How does a binder get a grip on a surface crowded with lysines and glutamates? Charged side chains are comfortable in water, and burying them usually calls for well-placed partners. This site, on a protease complex subunit PrcB family protein from Virgibacillus, spreads them over strands and loops, with a few nonpolar residues between.

The structures and outcomes here are all computed, with no assay behind them.

Target: MSDKLAFQKTKVDAAPDNVQEWIRQNRSKQQNKVFRENGKTYVVILLGQKTTGGYNVEMEQIRRAKTENGNSINLVSYSVTEPEQGSINIQVLTYPMAIAVLDGEVKGEFQFKRKKNGEK

Starting nanobody: QVQLQESGGGLVQPGGSLRLSCAASGRTSGSRDMSWFRQAPGKEREFVAVASSSGGKKFYADSVQGRFTVSRDDAKNTVYLQMNSLKPEDTAVYYCAIENVDGPSIEDDYWGQGTQVTVSA

Backbone model:
Amino acid sequence: MSDKLAFQKTKVDAAPDNVQEWIRQNRSKQQNKVFRENGKTYVVILLGQKTTGGYNVEMEQIRRAKTENGNSINLVSYSVTEPEQGSINIQVLTYPMAIAVLDGEVKGEFQFKRKKNGEK
Amino acid sequence: QVQLQESGGGLVQPGGSLRLSCAASGRTSGSRDMSWFRQAPGKEREFVAVASSSGGKKFYADSVQGRFTVSRDDAKNTVYLQMNSLKPEDTAVYYCAIENVDGPSIEDDYWGQGTQVTVSA
């Protein structure tokens, strides 16, 4: 029916221990990673360390597709809200992230596209 | 403001071919994904294909891979869908969409009015 993959948002403390440990060790850098654990798939987006609050990451859609050569891929669209321009912000270290959990060990490569603020 | 108009739909026999076109009017800046979706009666709108803005990559739904080819002509702001080996289950209204970089959701993209494709004996 639909190529959209159903997912639920999750918090770090509800993720498997190895996912939590990886996040703890890597959250200062911008990067994305997929884990397949215990019959589920965890899609993690890390924005890296920020010096202010006001960042938010939203996972918008995960869609299965095929390349022209027939290879299966999973396309992840996400958005980032940034702090309001012109705000005076107290310097506070933050580690904005999003974690999605999908049922099953989803096969194929995951590719990520950031939507919104594309011109900035 | 971007306005889109699909064309090339019609009635065709199973195994036949059609080529859809979607021309954009208005200004677009930068490279943008150009996509095709379809909606059959009583079903949700479903993804068909995308011509990605980066690297010329193309992606397809499982149901059309190998039969449909998406392409784009950026000089004309036009996306095409070559549909071969058509089946009755391809019957739907086909919509084109162009990525709206100001909105995070697919619903925020620019959408055409649709063109009917009917595959029937």
């Amino acid at each position: 029916m639909s190529d959209k993959l159903a997912f639920q948002k999750t918090k770090v403390d509800a993720a498997p221990d190895n996912v939590q440990e990886w996040i703890r060790q890597n959250r200062s850098k911008q990067q994305n990673k997929v884990f397949r654990e215990n019959g589920k798939t965890y899609v993690v987006i890390l924005l890296g360390q920020k010096t202010t609050g006001g960042y938010n990451v939203e996972m918008e859609q995960i869609r299965r597709a095929k390349t022209e050569n027939g290879n299966s891929i999973n396309l992840v669209s996400y958005s980032v809200t940034e702090p309001e321009q012109g705000s005076i912000n107290i310097q506070v270290l933050t580690y904005p992230m999003a974690i999605a959990v999908l049922d099953g060990e989803v096969k194929g490569e995951f590719q990520f596209k950031r939507k919104k603020n594309g011109e900035k | 403001q971007v306005q889109l108009q699909e064309s090339g739909g019609g009635l065709v026999q199973p195994g036949g071919s059609l080529r859809l076109s979607c021309a954009a009017s208005g200004r677009t800046s930068g490279s943008r994904d150009m996509s095709w979706f379809r909606q059959a009666p009583g079903k949700e709108r479903e993804f068909v294909a995308v011509a990605s803005s980066s690297g010329g990559k193309k992606f397809y739904a499982d149901s059309v891979q190998g039969r449909f080819t998406v392409s784009r002509d950026d000089a004309k702001n036009t996306v095409y869908l070559q549909m071969n080996s058509l089946k009755p289950e391809d019957t739907a209204v086909y919509y084109c969409a162009i990525e709206n970089v100001d909105g995070p959701s697919i619903e925020d993209d620019y959408w055409g009015q649709g063109t009917q494709v009917t595959v029937s004996a």

Numbering runs sequentially along each chain, not by an antibody scheme. Each round makes swaps in the reference, the best design so far.

Q: Round one introduces D33Y, V101N and I106W. The binder's D33, in CDR1, forms a salt bridge with target K113. In CDR3, V101 grazes target K116 and N117, while I106 has no steady partner. What happens to binding?

A: Predicted binding falls sharply, and the binder cannot be placed reliably. Losing the salt bridge is a plausible cause, though the swaps cannot be separated.

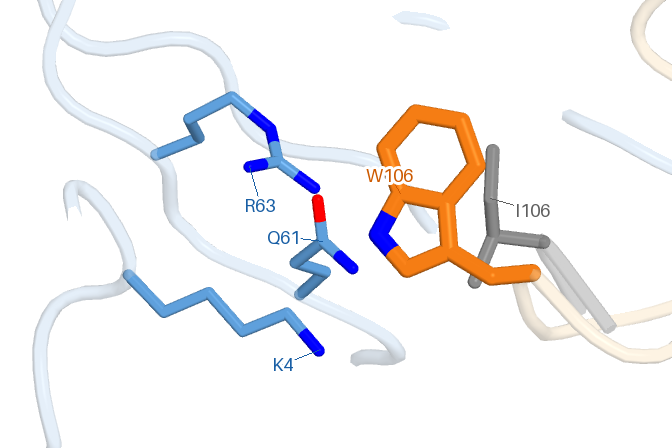
I106W overlaid on the earlier pose near target K4, Q61 and R63, with the old side chain gray, the new one orange and target residues blue. Here and below, any dashes link polar atoms that lie close in one sampled model; the discussion ignores those that don't recur across predictions.

Q: Do S53Y, K57R and G103L give the target a stronger partner? In CDR2, S53 brushes target K113 and K57 brushes Q111; CDR3's G103 just reaches target K115 and K116.

A: No, a far weaker one is predicted, with no dependable pose. Added bulk at 53 or 103 may be hard to accommodate.

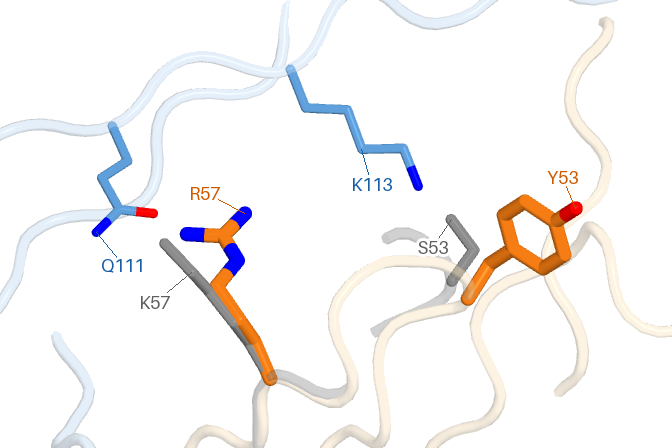
K57R and S53Y overlaid near target Q111 and K113.

Q: Would D33W, F59Q and P104E compromise the binder's hold? D33 pairs with target K113, CDR2's F59 rests on target T67, I73 and L75, and CDR3's P104 lies against target E60.

A: Yes, severely, in the prediction. No convincing complex emerges. Each swap is suspect: one removes a salt bridge, one puts a polar group on a nonpolar patch, and one risks repelling E60.

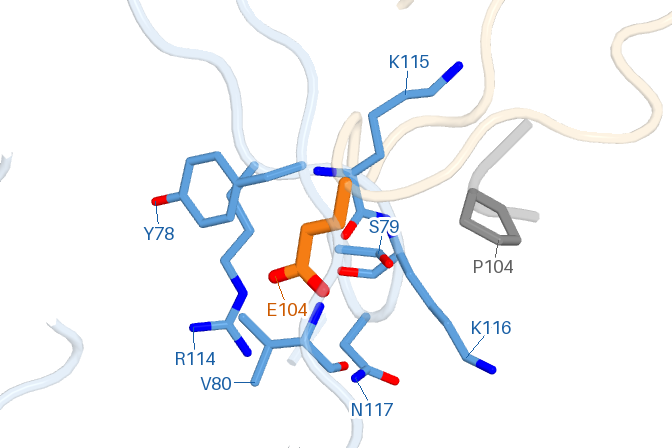
P104E overlaid near target S79, K115 and N117.

Q: What happens to binding with R32Y, E99D and V101L? CDR1's R32 has no stable contact, CDR3's E99 forms a salt bridge with target K113, and V101 skims target K116 and N117.

A: Modelled binding drops steeply, leaving the pose uncertain. The shorter aspartate might not reach the lysine, but the other swaps could also be responsible.

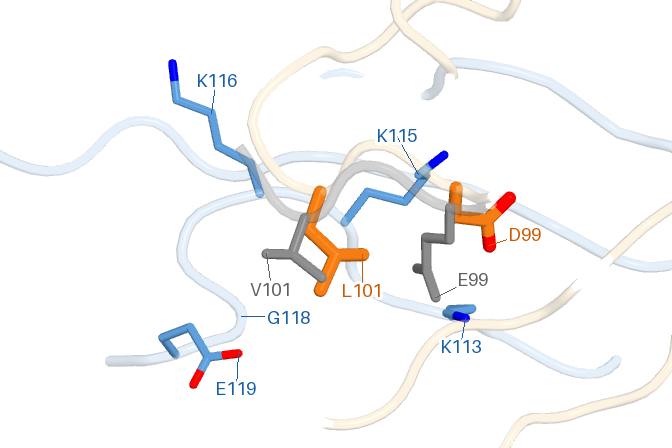
V101L and E99D overlaid near target K113, K115 and K116.

Q: Does I106P alone, replacing an isoleucine with no lasting target contact, make a stronger partner?

A: Yes, a much stronger one is predicted, and it becomes the reference. P106 lightly touches target E60, Q61 and S77. Framework F37 now meets target R63, while binder P104 loses its packing on E60. Such modest contacts hardly explain the gain; proline may restrict CDR3 to a favorable shape.

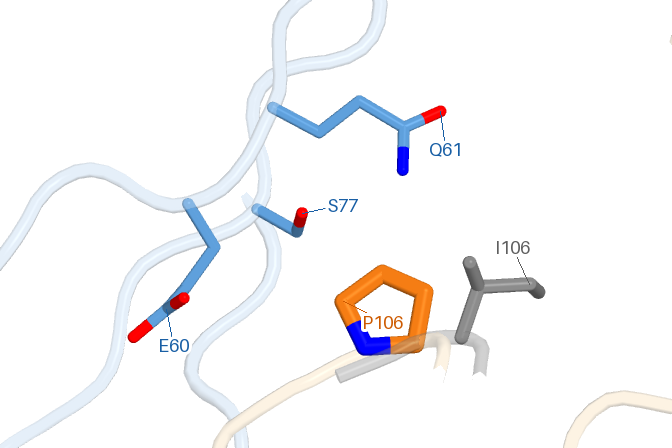
I106P beside target E60, Q61 and S77.

Q: Would S52I, at a CDR2 serine with no consistent target contact, loosen the hold?

A: Unlikely; the computed hold stays about the same. The isoleucine finds no steady partner either, and the reference keeps its serine.

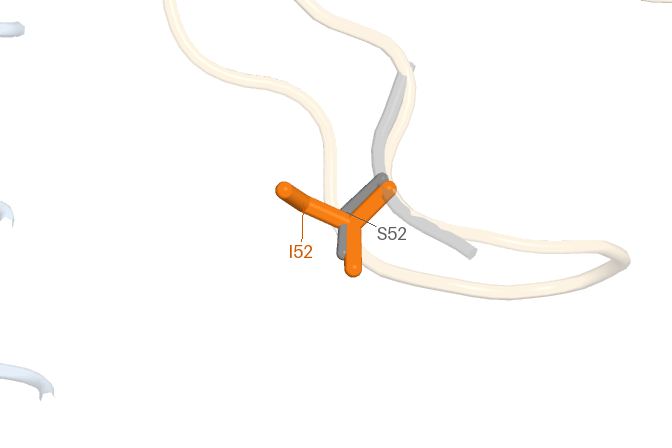
S52I, with no target residue close enough to draw.

Q: Round seven combines R32N, S52I and D102R. Neither R32 nor S52 steadily engages the target, and CDR3's D102 sits near the like charge of target E119. How does binding respond?

A: Predicted binding decreases. I52 packs against target K113, but N32 and R102 have no regular partners. The pose shifts, costing binder S53 its hydrogen bond to K113 and binder D109 its salt bridge to target K115. These losses may outweigh any relief from repulsion.

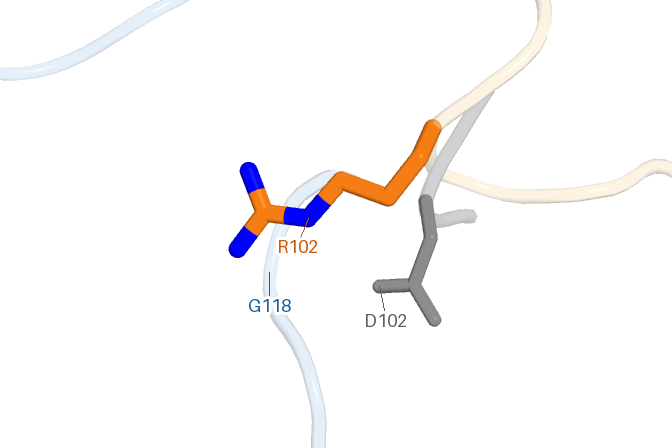
D102R near target G118, with the old binder overlaid on the new pose.

Q: Does the target get a stronger partner from S52I, K57R and N100G? S52 is unengaged, K57 grazes target Q111, and CDR3's N100 grazes target K115.

A: Yes, by prediction, and all three join I106P in the reference. R57 hydrogen-bonds to target Q111 and the backbone of F112, I52 and D33 lean on target K113, and G100 brushes target K115 and N117. Some contacts go, including binder F37 on target R63. Arginine's extra hydrogen-bond donors may explain the gain; isoleucine, neutral alone, helps only in company if at all.

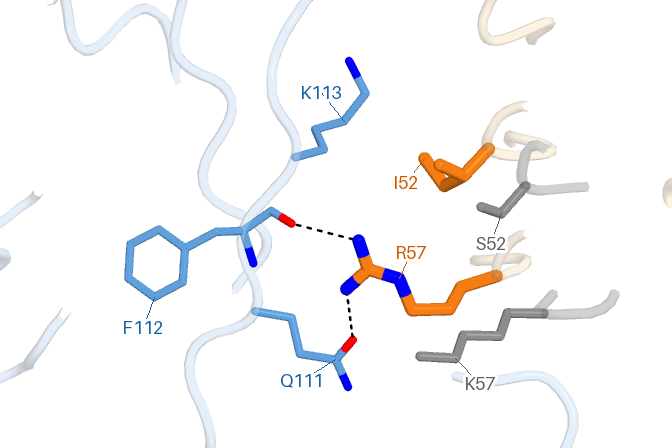
K57R and S52I with target Q111, F112 and K113.

Q: Would S53Y, F59S and D108F weaken the grip? S53 now skims target K116, F59 covers target T67, I73, L75 and Q111, and CDR3's D108 has no settled contact.

A: Yes, the expected grip is far weaker, with no trustworthy pose. Serine is probably too small and polar for the patch under F59, although S53Y also featured in an earlier steep loss.

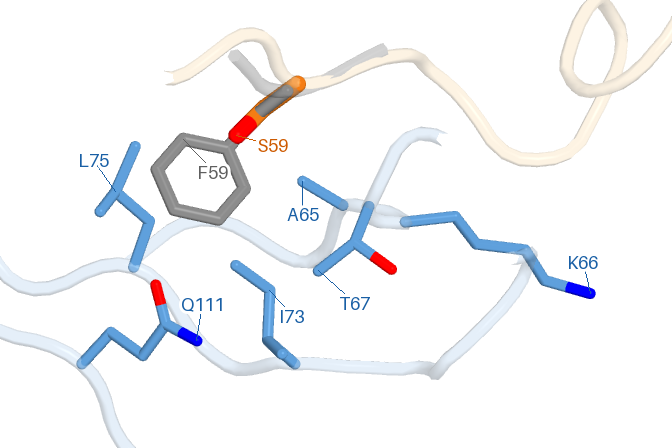
F59S with target T67, I73, L75 and Q111.

Q: What do S29T, D33Y and D108T do to binding? CDR1's S29 just reaches target E119, D33 both packs and pairs with target K113, and D108 is unengaged.

A: Computed binding decreases greatly, and the binder's placement is unresolved. Every variant with an aromatic at 33 fares this way, suggesting that K113 needs its acidic partner, though none isolates the swap.

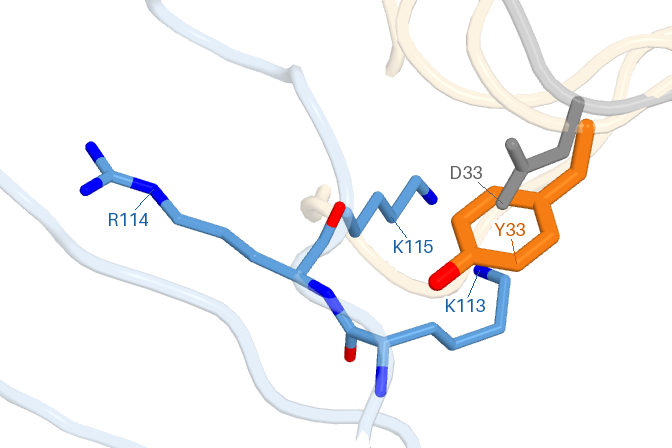
D33Y overlaid near target K113, R114 and K115.

Q: Do R57M, G100W and D108E make a stronger partner? R57 hydrogen-bonds to target Q111 and F112, G100 lightly touches target K115 and N117, and D108 has no steady contact.

A: No, a weaker one is modelled. The pose shifts, and M57 merely brushes Q111. W100 gains a backbone hydrogen bond with target K116, but binder R32 and E99 lose contacts there, and E108 approaches the like charge of target E119. Lost hydrogen bonds and repulsion could both contribute.

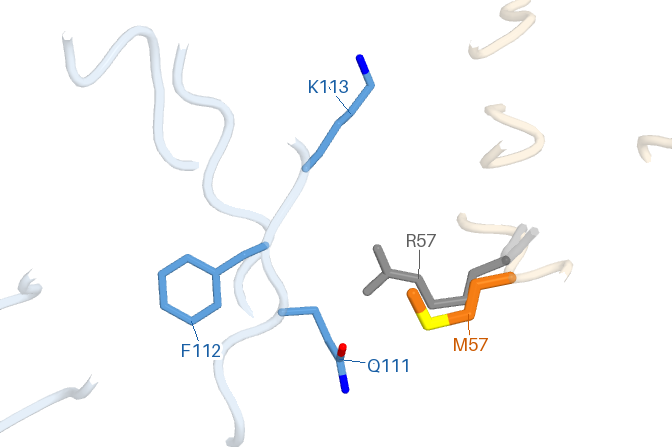
R57M beside target Q111, F112 and K113.

Q: Would the CDR3 swaps G103S, P104L and S105T compromise the hold? G103 grazes target N117, P104 skims target E60, S79, K115 and N117, and S105 makes a backbone hydrogen bond to K115.

A: Unlikely; the predicted hold tightens, and all three enter the reference. L104 packs against E60 and N117, while S103 and T105 make only glancing contacts. Binder S29 and R32 gain hydrogen bonds to the backbones of target K120 and E119, respectively, though some packing on K113 and K116 goes. Leucine's reach may help seat the loop, but the credit cannot be divided.

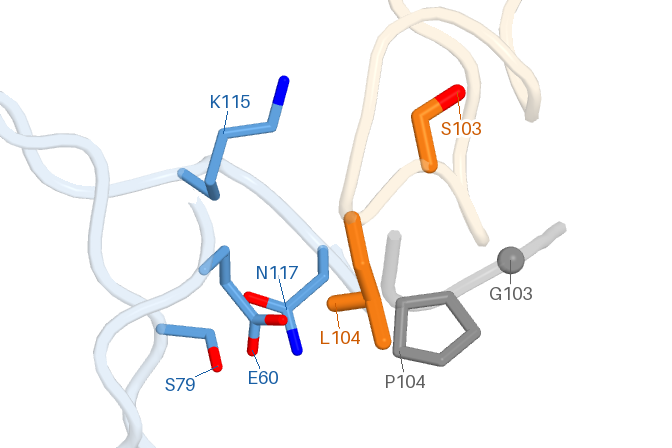
P104L and G103S overlaid near target E60, S79, K115 and N117.

Q: What becomes of binding with S29N, R57D and F59N? S29 hydrogen-bonds to target K120, R57 to target Q111 and F112, and F59 spans target A65, T67, I73, L75 and Q111.

A: Predicted binding plunges, and no reliable arrangement is found. Aspartate cannot donate arginine's hydrogen bonds and asparagine lacks phenylalanine's nonpolar face, so two anchors probably go together.

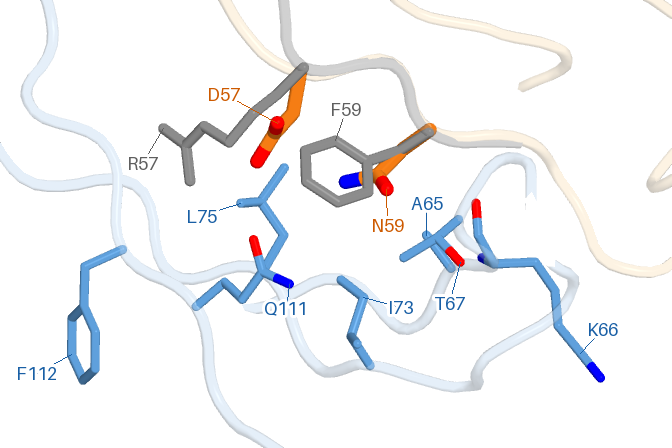
F59N and R57D overlaid near target I73, L75, Q111 and F112.

Q: Do R32K, S103G and T105S yield a stronger partner? R32 hydrogen-bonds to the target backbone at K116 and E119, S103 brushes target K115 and N117, and T105 brushes target E60.

A: No, a much weaker one is expected. K32 keeps only the K116 bond, G103 grazes target N117 and G118, and S105 disengages. Binder S29 and S31 lose hydrogen bonds, and target K115 trades its salt bridge from E99 to D109. Lysine may be unable to span two backbone sites, or the reversions may unsettle CDR3.

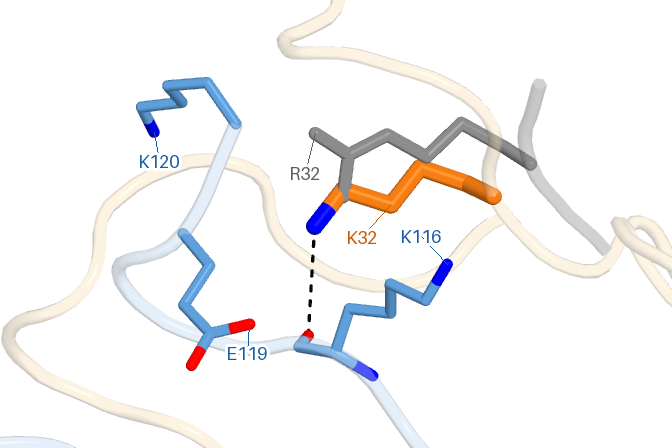
R32K with target K116, E119 and K120.

Q: Would L104F alone, replacing the leucine packed against target E60 and N117, undermine the hold?

A: Yes, the modelled hold suffers badly. F104 finds no lasting contact. Although binder V101 now rests on N117, CDR1 loses packing on target K120 and hydrogen bonds to target K116. The ring probably fits poorly where leucine sits, disturbing the neighboring loop too.

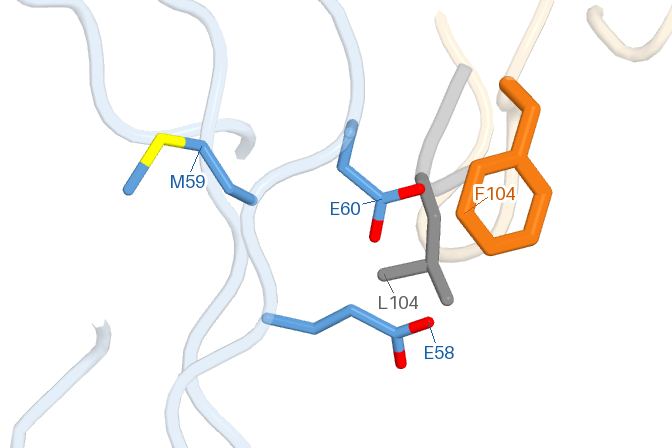
L104F overlaid near target E58, M59 and E60.

Q: How does binding change with S29R, L104I and P106H? S29 bonds and packs with target K120, L104 rests on target E60 and N117, and P106 skims target Q61 and R63.

A: Computed binding decreases. R29 only grazes target E119, and neither I104 nor H106 keeps steady contact. Binder R32 loses its hydrogen bonds to the target backbone, and D109 again replaces E99 as the salt-bridge partner of target K115. Altered branching at 104, lost proline rigidity or bulk at 29 could each be responsible.

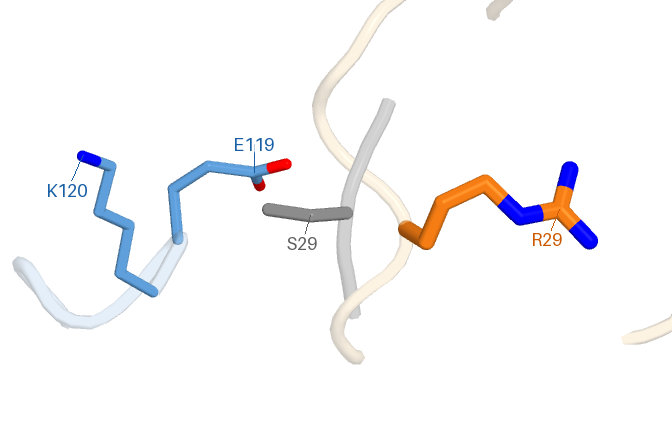
S29R near target E119 and K120.

The best design comes from round twelve and carries S52I, K57R, N100G, G103S, P104L, S105T and I106P. Its interface is confidently modelled, and its predicted binding is far better than the start's.

Final nanobody: QVQLQESGGGLVQPGGSLRLSCAASGRTSGSRDMSWFRQAPGKEREFVAVAISSGGRKFYADSVQGRFTVSRDDAKNTVYLQMNSLKPEDTAVYYCAIEGVDSLTPEDDYWGQGTQVTVSA

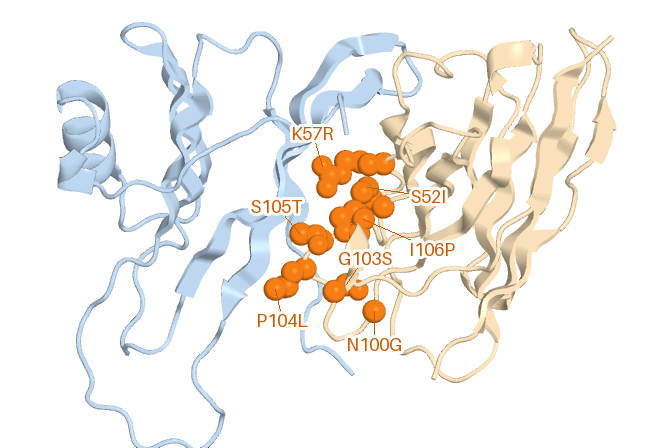
The final complex, with the target pale blue, the binder pale orange and side chains that differ from the start as orange spheres.

Q: What does this target want from a binder?

A: The predictions favor acids at binder 33 and 99 for target K113 and K115, phenylalanine at 59 over the I73 and L75 patch, and arginines at 32 and 57 donating hydrogen bonds to the target backbone. Serine at 29 and isoleucine at 52 meet target K120 and K113. These preferences are inferred from contacts and combined swaps. Single swaps give firmer support to proline over isoleucine at 106 and leucine over phenylalanine at 104. Framework F47, Y60, D62 and Q65 engage the target between R63 and G70 but remain untested.

The predictions disfavor a bulky ring at 104 and, less certainly, aromatics at 33 or 53, polar replacements at 59, and side chains at 57 that cannot donate hydrogen bonds.